Researcher: The target is a HicB-like antitoxin domain-containing protein from Cyanobacteriota: MKLHYTIVMQWSNEDRCYLVHLPDFPTQQFHTHGDTYEEALNNAQEVLELLLQEYQEEGKPLPQPKPLEHPLKLA

The starting nanobody is: EVQLVESGGGVVQPGRSLRLSCAASGFTIRFHYQSWVRQAPGKGLEWIGDIGLKGDTDYNPSLKSLVTISRDDSTNTLYLQMNSLRAEDTAIYYCAKGSLIDPSILDLWGKGTLVTVSS

Co-folded model of the target and the binder:
Amino acid sequence: MKLHYTIVMQWSNEDRCYLVHLPDFPTQQFHTHGDTYEEALNNAQEVLELLLQEYQEEGKPLPQPKPLEHPLKLA
Amino acid sequence: EVQLVESGGGVVQPGRSLRLSCAASGFTIRFHYQSWVRQAPGKGLEWIGDIGLKGDTDYNPSLKSLVTISRDDSTNTLYLQMNSLRAEDTAIYYCAKGSLIDPSILDLWGKGTLVTVSS
């Protein structure tokens, strides 16, 4: 079974990299990072898989994905 | 197997410096918060500090001027540099890994390495 979790990659001027946020997993502000979009996405997918594995091993219920309520509005 | 192995402990004279290593195997260290904790004889656990995902460090204020935590992602190794060692720094030093679900929970510990500061 595959759940559709949100992955957000946001450039950080302070850190000079893309921070990866997994908003469905609220215990951390960000869960990984990368110097490029590709690296950040690859790391995000790996961390997400490890997160799901850890939930399973601890017998905790998975967070339910919370997709955007409405499409993003352009300015 | 998933483990943390500390090394670099031993007998050292007061005033000297010592660097401890913590080798991680079976998991990628850069994805996790990592901590150093020590336990002096007859005392409870004392948090030394941790290192975050970006390499940012946070230290016990009482130890901040004496210690430095660093990490080498290419060798999957955590380090603790200790300077100006004193007899009260005699302790077993542990490294530990934060849970991905809740990083405030240290869910994997090494067996520790003994540091004895003695003249």

Modeller: Every structure and binding outcome here is computed, not measured.

Researcher: Numbering the nanobody sequentially, should I expect changing its phenylalanine 31 to arginine and lysine 54 to glycine to alter binding?

Modeller: Yes, predicted binding worsens. Phe31 lies against the target's Asn43, Glu46 and Val47, and Lys54 forms a salt bridge with target Asp15. The variant cannot be placed reliably, and neither change can be blamed alone.

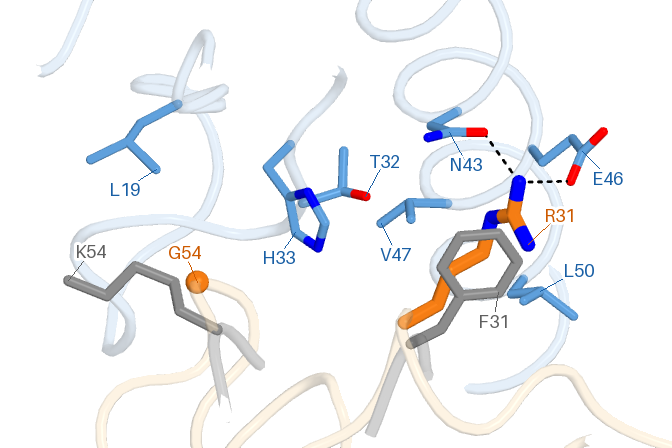
Phenylalanine 31 to arginine and lysine 54 to glycine near target Leu19, Glu46 and Val47, with old side chains gray, new ones orange and target residues blue. In every panel, a dashed line is a polar contact in that particular model; the discussion ignores those that don't recur across predictions.

Researcher: Is aspartate 102 to alanine with proline 103 to methionine worth synthesizing?

Modeller: No, it is expected to bind worse. Asp102 only grazes target Thr27, while Pro103 rests on target Gln28. The variant's placement is uncertain, so contacts cannot explain the loss.

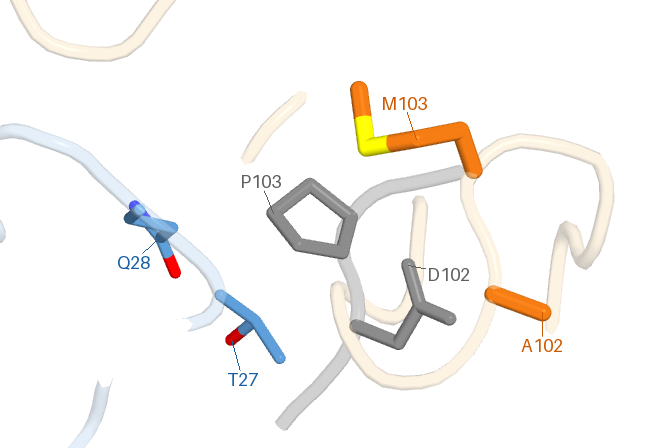
Aspartate 102 to alanine and proline 103 to methionine, overlaid on the parent's pose, near target Thr27 and Gln28.

Researcher: Does lysine 54 to leucine strengthen or weaken the complex?

Modeller: It greatly strengthens the modelled complex. Leucine gives up the salt bridge but still lies against the target's Asp15, Leu19 and Phe30, and adds its His33. This partly nonpolar patch seems to value hydrophobic packing over charge pairing. The variant becomes the parent sequence.

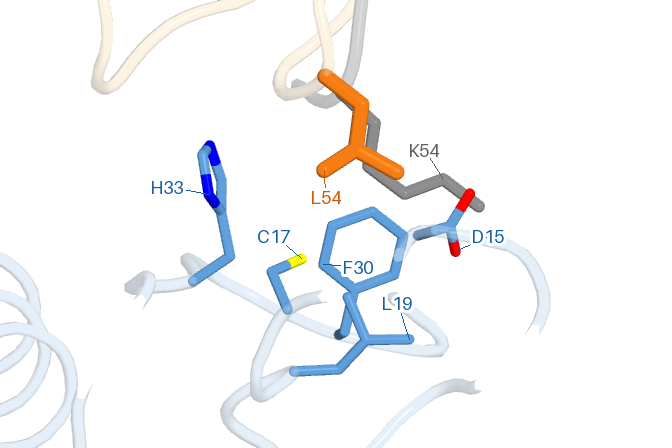
Lysine 54 to leucine among target Asp15, Leu19, Phe30 and His33.

Researcher: Before I order phenylalanine 31 to lysine with aspartate 107 to lysine, does it hurt binding?

Modeller: Yes, predicted binding suffers badly. Lys31 forms a salt bridge with target Glu46, and Lys107 turns repulsion into attraction, pairing with target Glu54 and Glu58. But the ring's packing disappears, as do hydrogen bonds from the binder's Arg30 and Ile101, and the charges apparently cannot compensate.

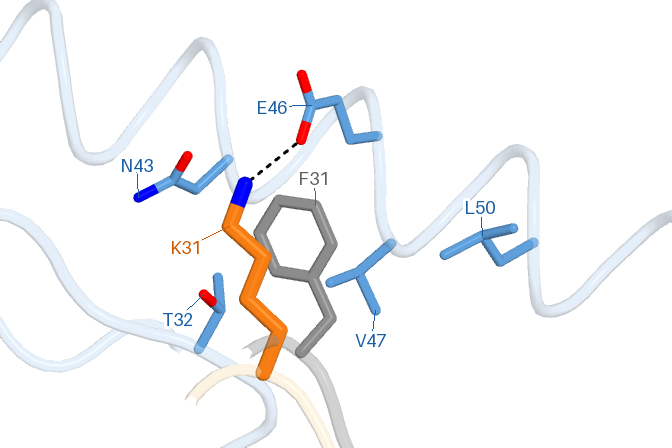
Phenylalanine 31 to lysine beside target Asn43, Glu46 and Val47.

Researcher: Should threonine 28 to proline with histidine 32 to tyrosine leave binding intact, or change it?

Modeller: Change it for the better, the prediction says. Thr28 only brushes target Glu46, and His32 has no steady partner; both replacements meet target Leu50. Binder Phe31 also reaches target Thr32 and Leu50, while binder Arg30 trades its hydrogen bond to target Asn43 for a salt bridge with Glu46. Covering that leucine plausibly helps. Both changes enter the parent sequence.

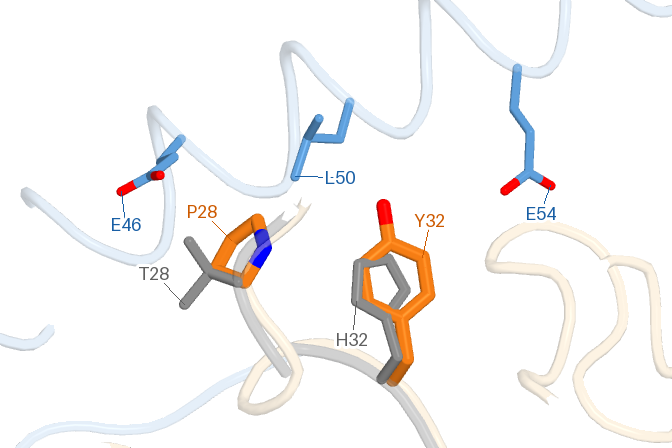
Threonine 28 to proline and histidine 32 to tyrosine near target Glu46 and Leu50.

Researcher: Is proline 103 to leucine with aspartate 107 to threonine worth making?

Modeller: Likely yes, as computed binding improves. Pro103 has no steady contact in this parent, whereas Leu103 rests against target Gln28. Thr107 removes a negative charge near target Glu54 and Glu58. Either could outweigh the lost contact of binder Leu54 with target Leu19 and the lost backbone bond of binder Ile101 to target Glu54. Both carry forward.

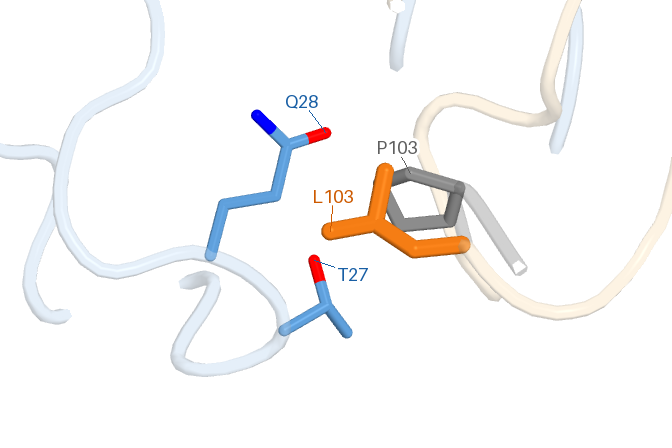
Proline 103 to leucine beside target Thr27 and Gln28.

Researcher: Does tyrosine 32 to tryptophan with leucine 100 to alanine strengthen or weaken the complex?

Modeller: It sharply weakens predicted binding, leaving no reliable placement. Tyr32 covers target Leu50, and Leu100 nestles against the target helix at Val47, Leu50 and Leu51. Alanine may be too small, though tryptophan could also contribute.

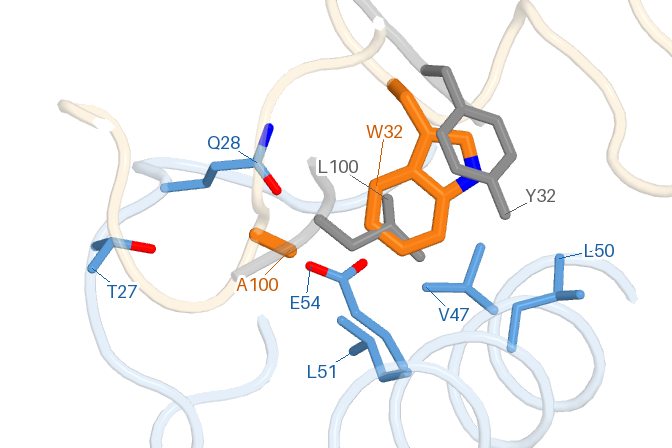
Tyrosine 32 to tryptophan and leucine 100 to alanine near target Val47, Leu50 and Leu51.

Researcher: Does phenylalanine 31 to serine with leucine 100 to isoleucine hurt binding?

Modeller: Yes, severely in the prediction, with no dependable structure. Both original residues touch target Val47 and Leu50. Serine removes a large nonpolar surface and isoleucine branches closer to the backbone, so either might spoil the fit.

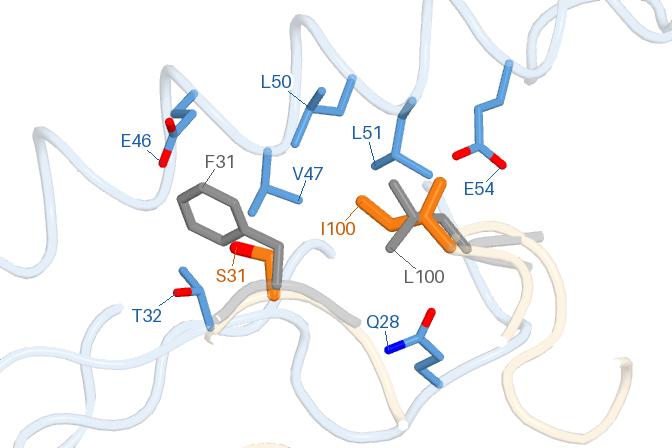
Phenylalanine 31 to serine and leucine 100 to isoleucine near target Val47, Leu50 and Leu51.

Researcher: Should I expect tyrosine 32 to arginine with leucine 54 to valine to change binding?

Modeller: Yes, expect it to be much worse. The new contacts are uncertain, but arginine brings charge where tyrosine covers target Leu50, and valine may fall short of target Phe30 and His33.

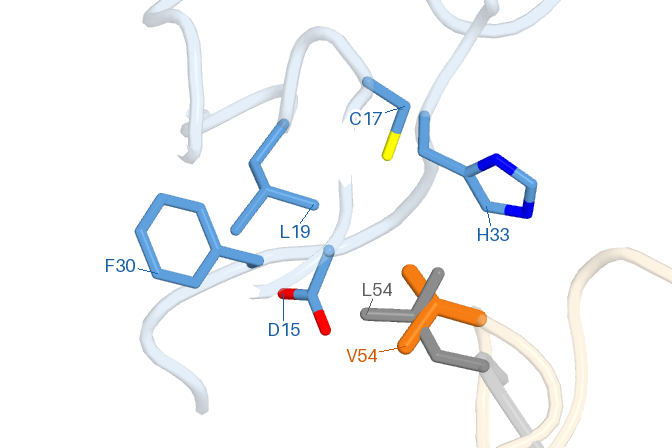
Leucine 54 to valine near target Asp15, Phe30 and His33.

Researcher: Is proline 28 to threonine with aspartate 58 to asparagine worth synthesizing?

Modeller: No, predicted binding is far worse. Pro28 only skims target Glu46 and Leu50; Thr28 has no steady contact, nor does either residue at 58. Binder Leu54 regains target Leu19, but binder Arg30 loses its salt bridge and Phe31 loses target Thr32. Proline may brace their loop, though this step does not isolate it.

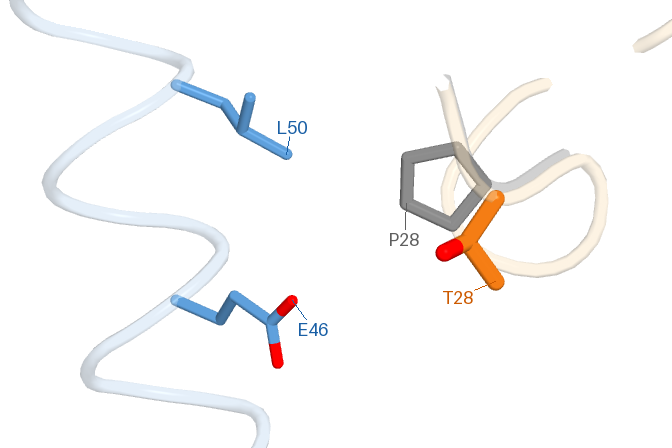
Proline 28 to threonine near target Glu46 and Leu50.

Researcher: Does arginine 30 to leucine with leucine 100 to histidine strengthen or weaken the complex?

Modeller: It greatly weakens the modelled complex. Leu30 touches target His33 but forfeits arginine's bonds to target Asn43 and Glu46. His100 hydrogen-bonds to target Gln28 and His31 but loses target Leu50 and Thr27. The new contacts appear to be poor substitutes.

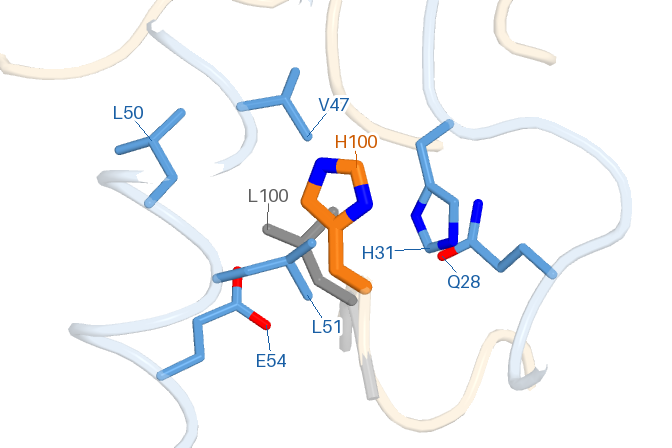
Leucine 100 to histidine among target Gln28, His31, Val47 and Leu51.

Researcher: Before I order leucine 100 to asparagine alone, does it hurt?

Modeller: Yes, computed binding falls steeply. Asparagine hydrogen-bonds to target Glu54 but abandons leucine's packing against target Val47, Leu50 and Leu51, and its backbone bond to Thr27. This suggests the site needs a nonpolar side chain.

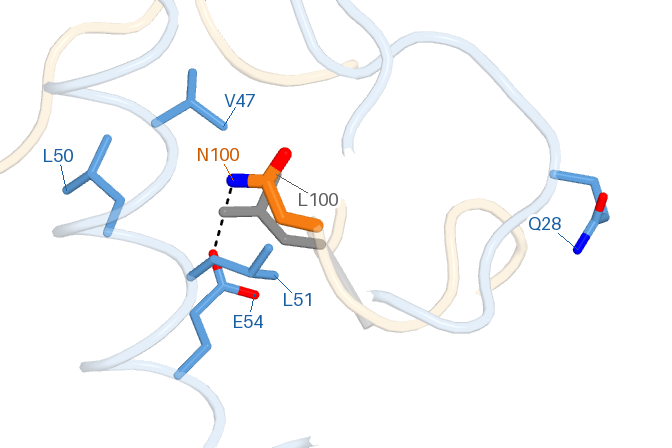
Leucine 100 to asparagine near target Val47, Leu50, Leu51 and Glu54.

Researcher: Would phenylalanine 31 to methionine with serine 99 to threonine leave binding intact?

Modeller: No, it is predicted to be far worse. Met31 keeps the helix contacts but loses target Thr32. Thr99 touches target Glu54 without serine's hydrogen bond, and neighbouring contacts rearrange. Either the missing ring or the missing bond could matter.

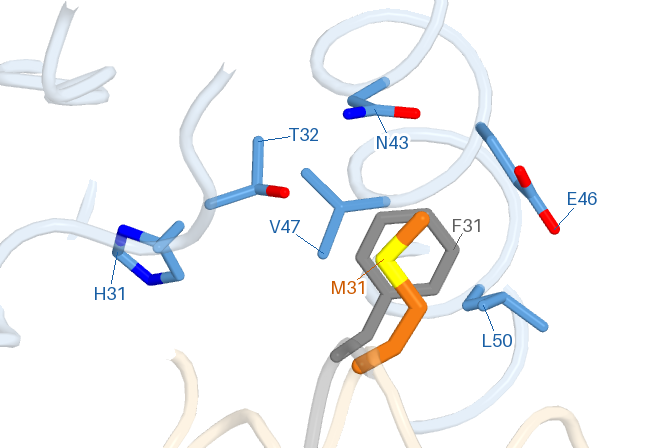
Phenylalanine 31 to methionine near target Thr32, Val47 and Leu50.

Researcher: Is leucine 100 to tyrosine worth making?

Modeller: No, expect much weaker binding. No trustworthy arrangement emerges; the ring may be too bulky where leucine fits against target Val47, Leu50 and Leu51.

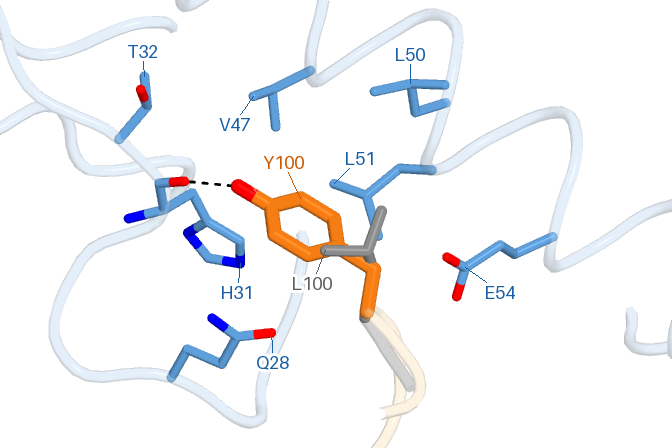
Leucine 100 to tyrosine near target Val47, Leu50 and Leu51.

Researcher: Does isoleucine 101 to aspartate strengthen or weaken the complex?

Modeller: It weakens the predicted complex greatly. Isoleucine spans the target's Glu54, Tyr55, Glu58 and Lys60. Aspartate keeps only that tyrosine, adding a hydrogen bond to it. Reduced packing and a negative charge near the glutamates are likely causes.

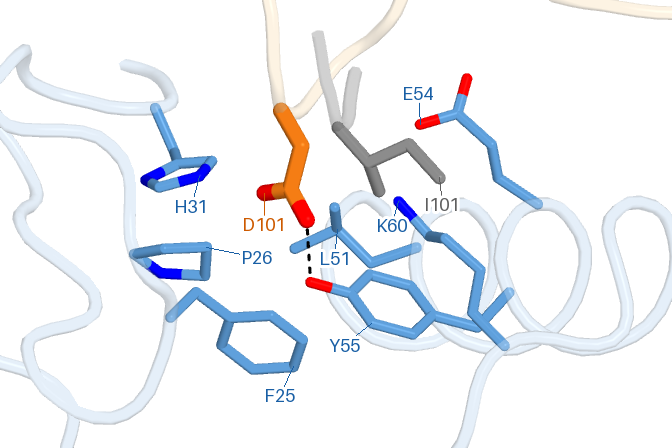
Isoleucine 101 to aspartate near target Glu54, Tyr55 and Lys60.

Researcher: Would leucine 100 to tryptophan hurt binding?

Modeller: Yes, modelled binding suffers heavily. Tryptophan keeps target Val47 and Leu51 and reaches His31, but loses target Leu50 and Thr27, while binder Phe31 slips off target Thr32. Shape seems to matter alongside hydrophobicity.

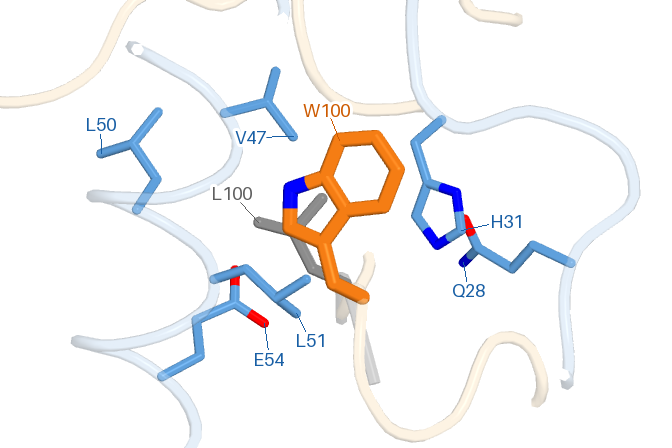
Leucine 100 to tryptophan among target His31, Val47, Leu50 and Leu51.

Researcher: Should arginine 30 to lysine with leucine 100 to tyrosine change binding?

Modeller: Yes, much for the worse in the prediction. Lys30 merely brushes target Asn43, losing arginine's hydrogen bond and salt bridge. Tyr100 gains target His31 but misses Leu50 and Thr27. Tyrosine alone already does great damage, so lysine's share is unclear.

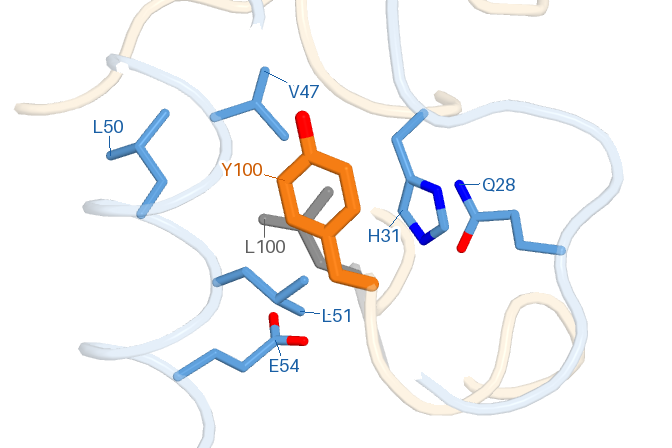
Leucine 100 to tyrosine among target His31, Val47, Leu50 and Leu51.

Researcher: Which design is best overall?

Modeller: The one combining lysine 54 to leucine, threonine 28 to proline, histidine 32 to tyrosine, proline 103 to leucine and aspartate 107 to threonine. It is predicted to bind far better than the start, with moderate confidence in its interface: EVQLVESGGGVVQPGRSLRLSCAASGFPIRFYYQSWVRQAPGKGLEWIGDIGLLGDTDYNPSLKSLVTISRDDSTNTLYLQMNSLRAEDTAIYYCAKGSLIDLSILTLWGKGTLVTVSS

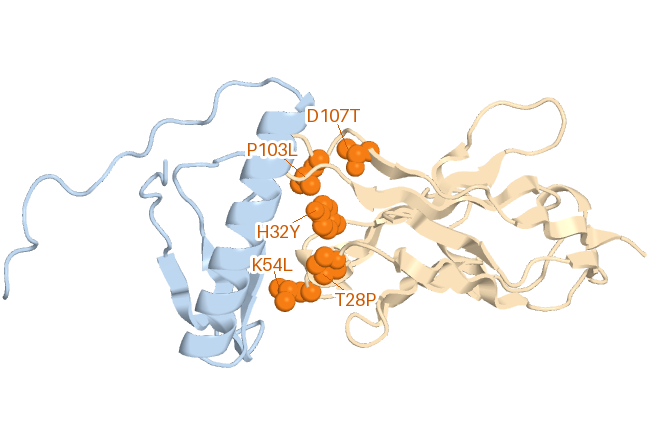
The final complex, target pale blue and binder pale orange, with side chains that differ from the start as orange spheres.

Researcher: What does this target want from a binder?

Modeller: The predictions favor well-fitted nonpolar cover for the target helix around Val47, Leu50 and Leu51, supplied by the binder's Phe31, Tyr32 and Leu100. They also favor binder Leu53 and Leu54 around target Phe30, Ile101 against target Tyr55, and possibly Leu103 against target Gln28. Around these, the preferred binder has Arg30 bonding to target Asn43 and Glu46, Ser99 bonding to target Glu54, proline at 28 and neutral threonine at 107.

They argue against replacing binder Leu100, whether with polar or bulky aromatic residues, placing acids near target Glu54 and Glu58, and trading hydrophobic packing for salt bridges or hydrogen bonds.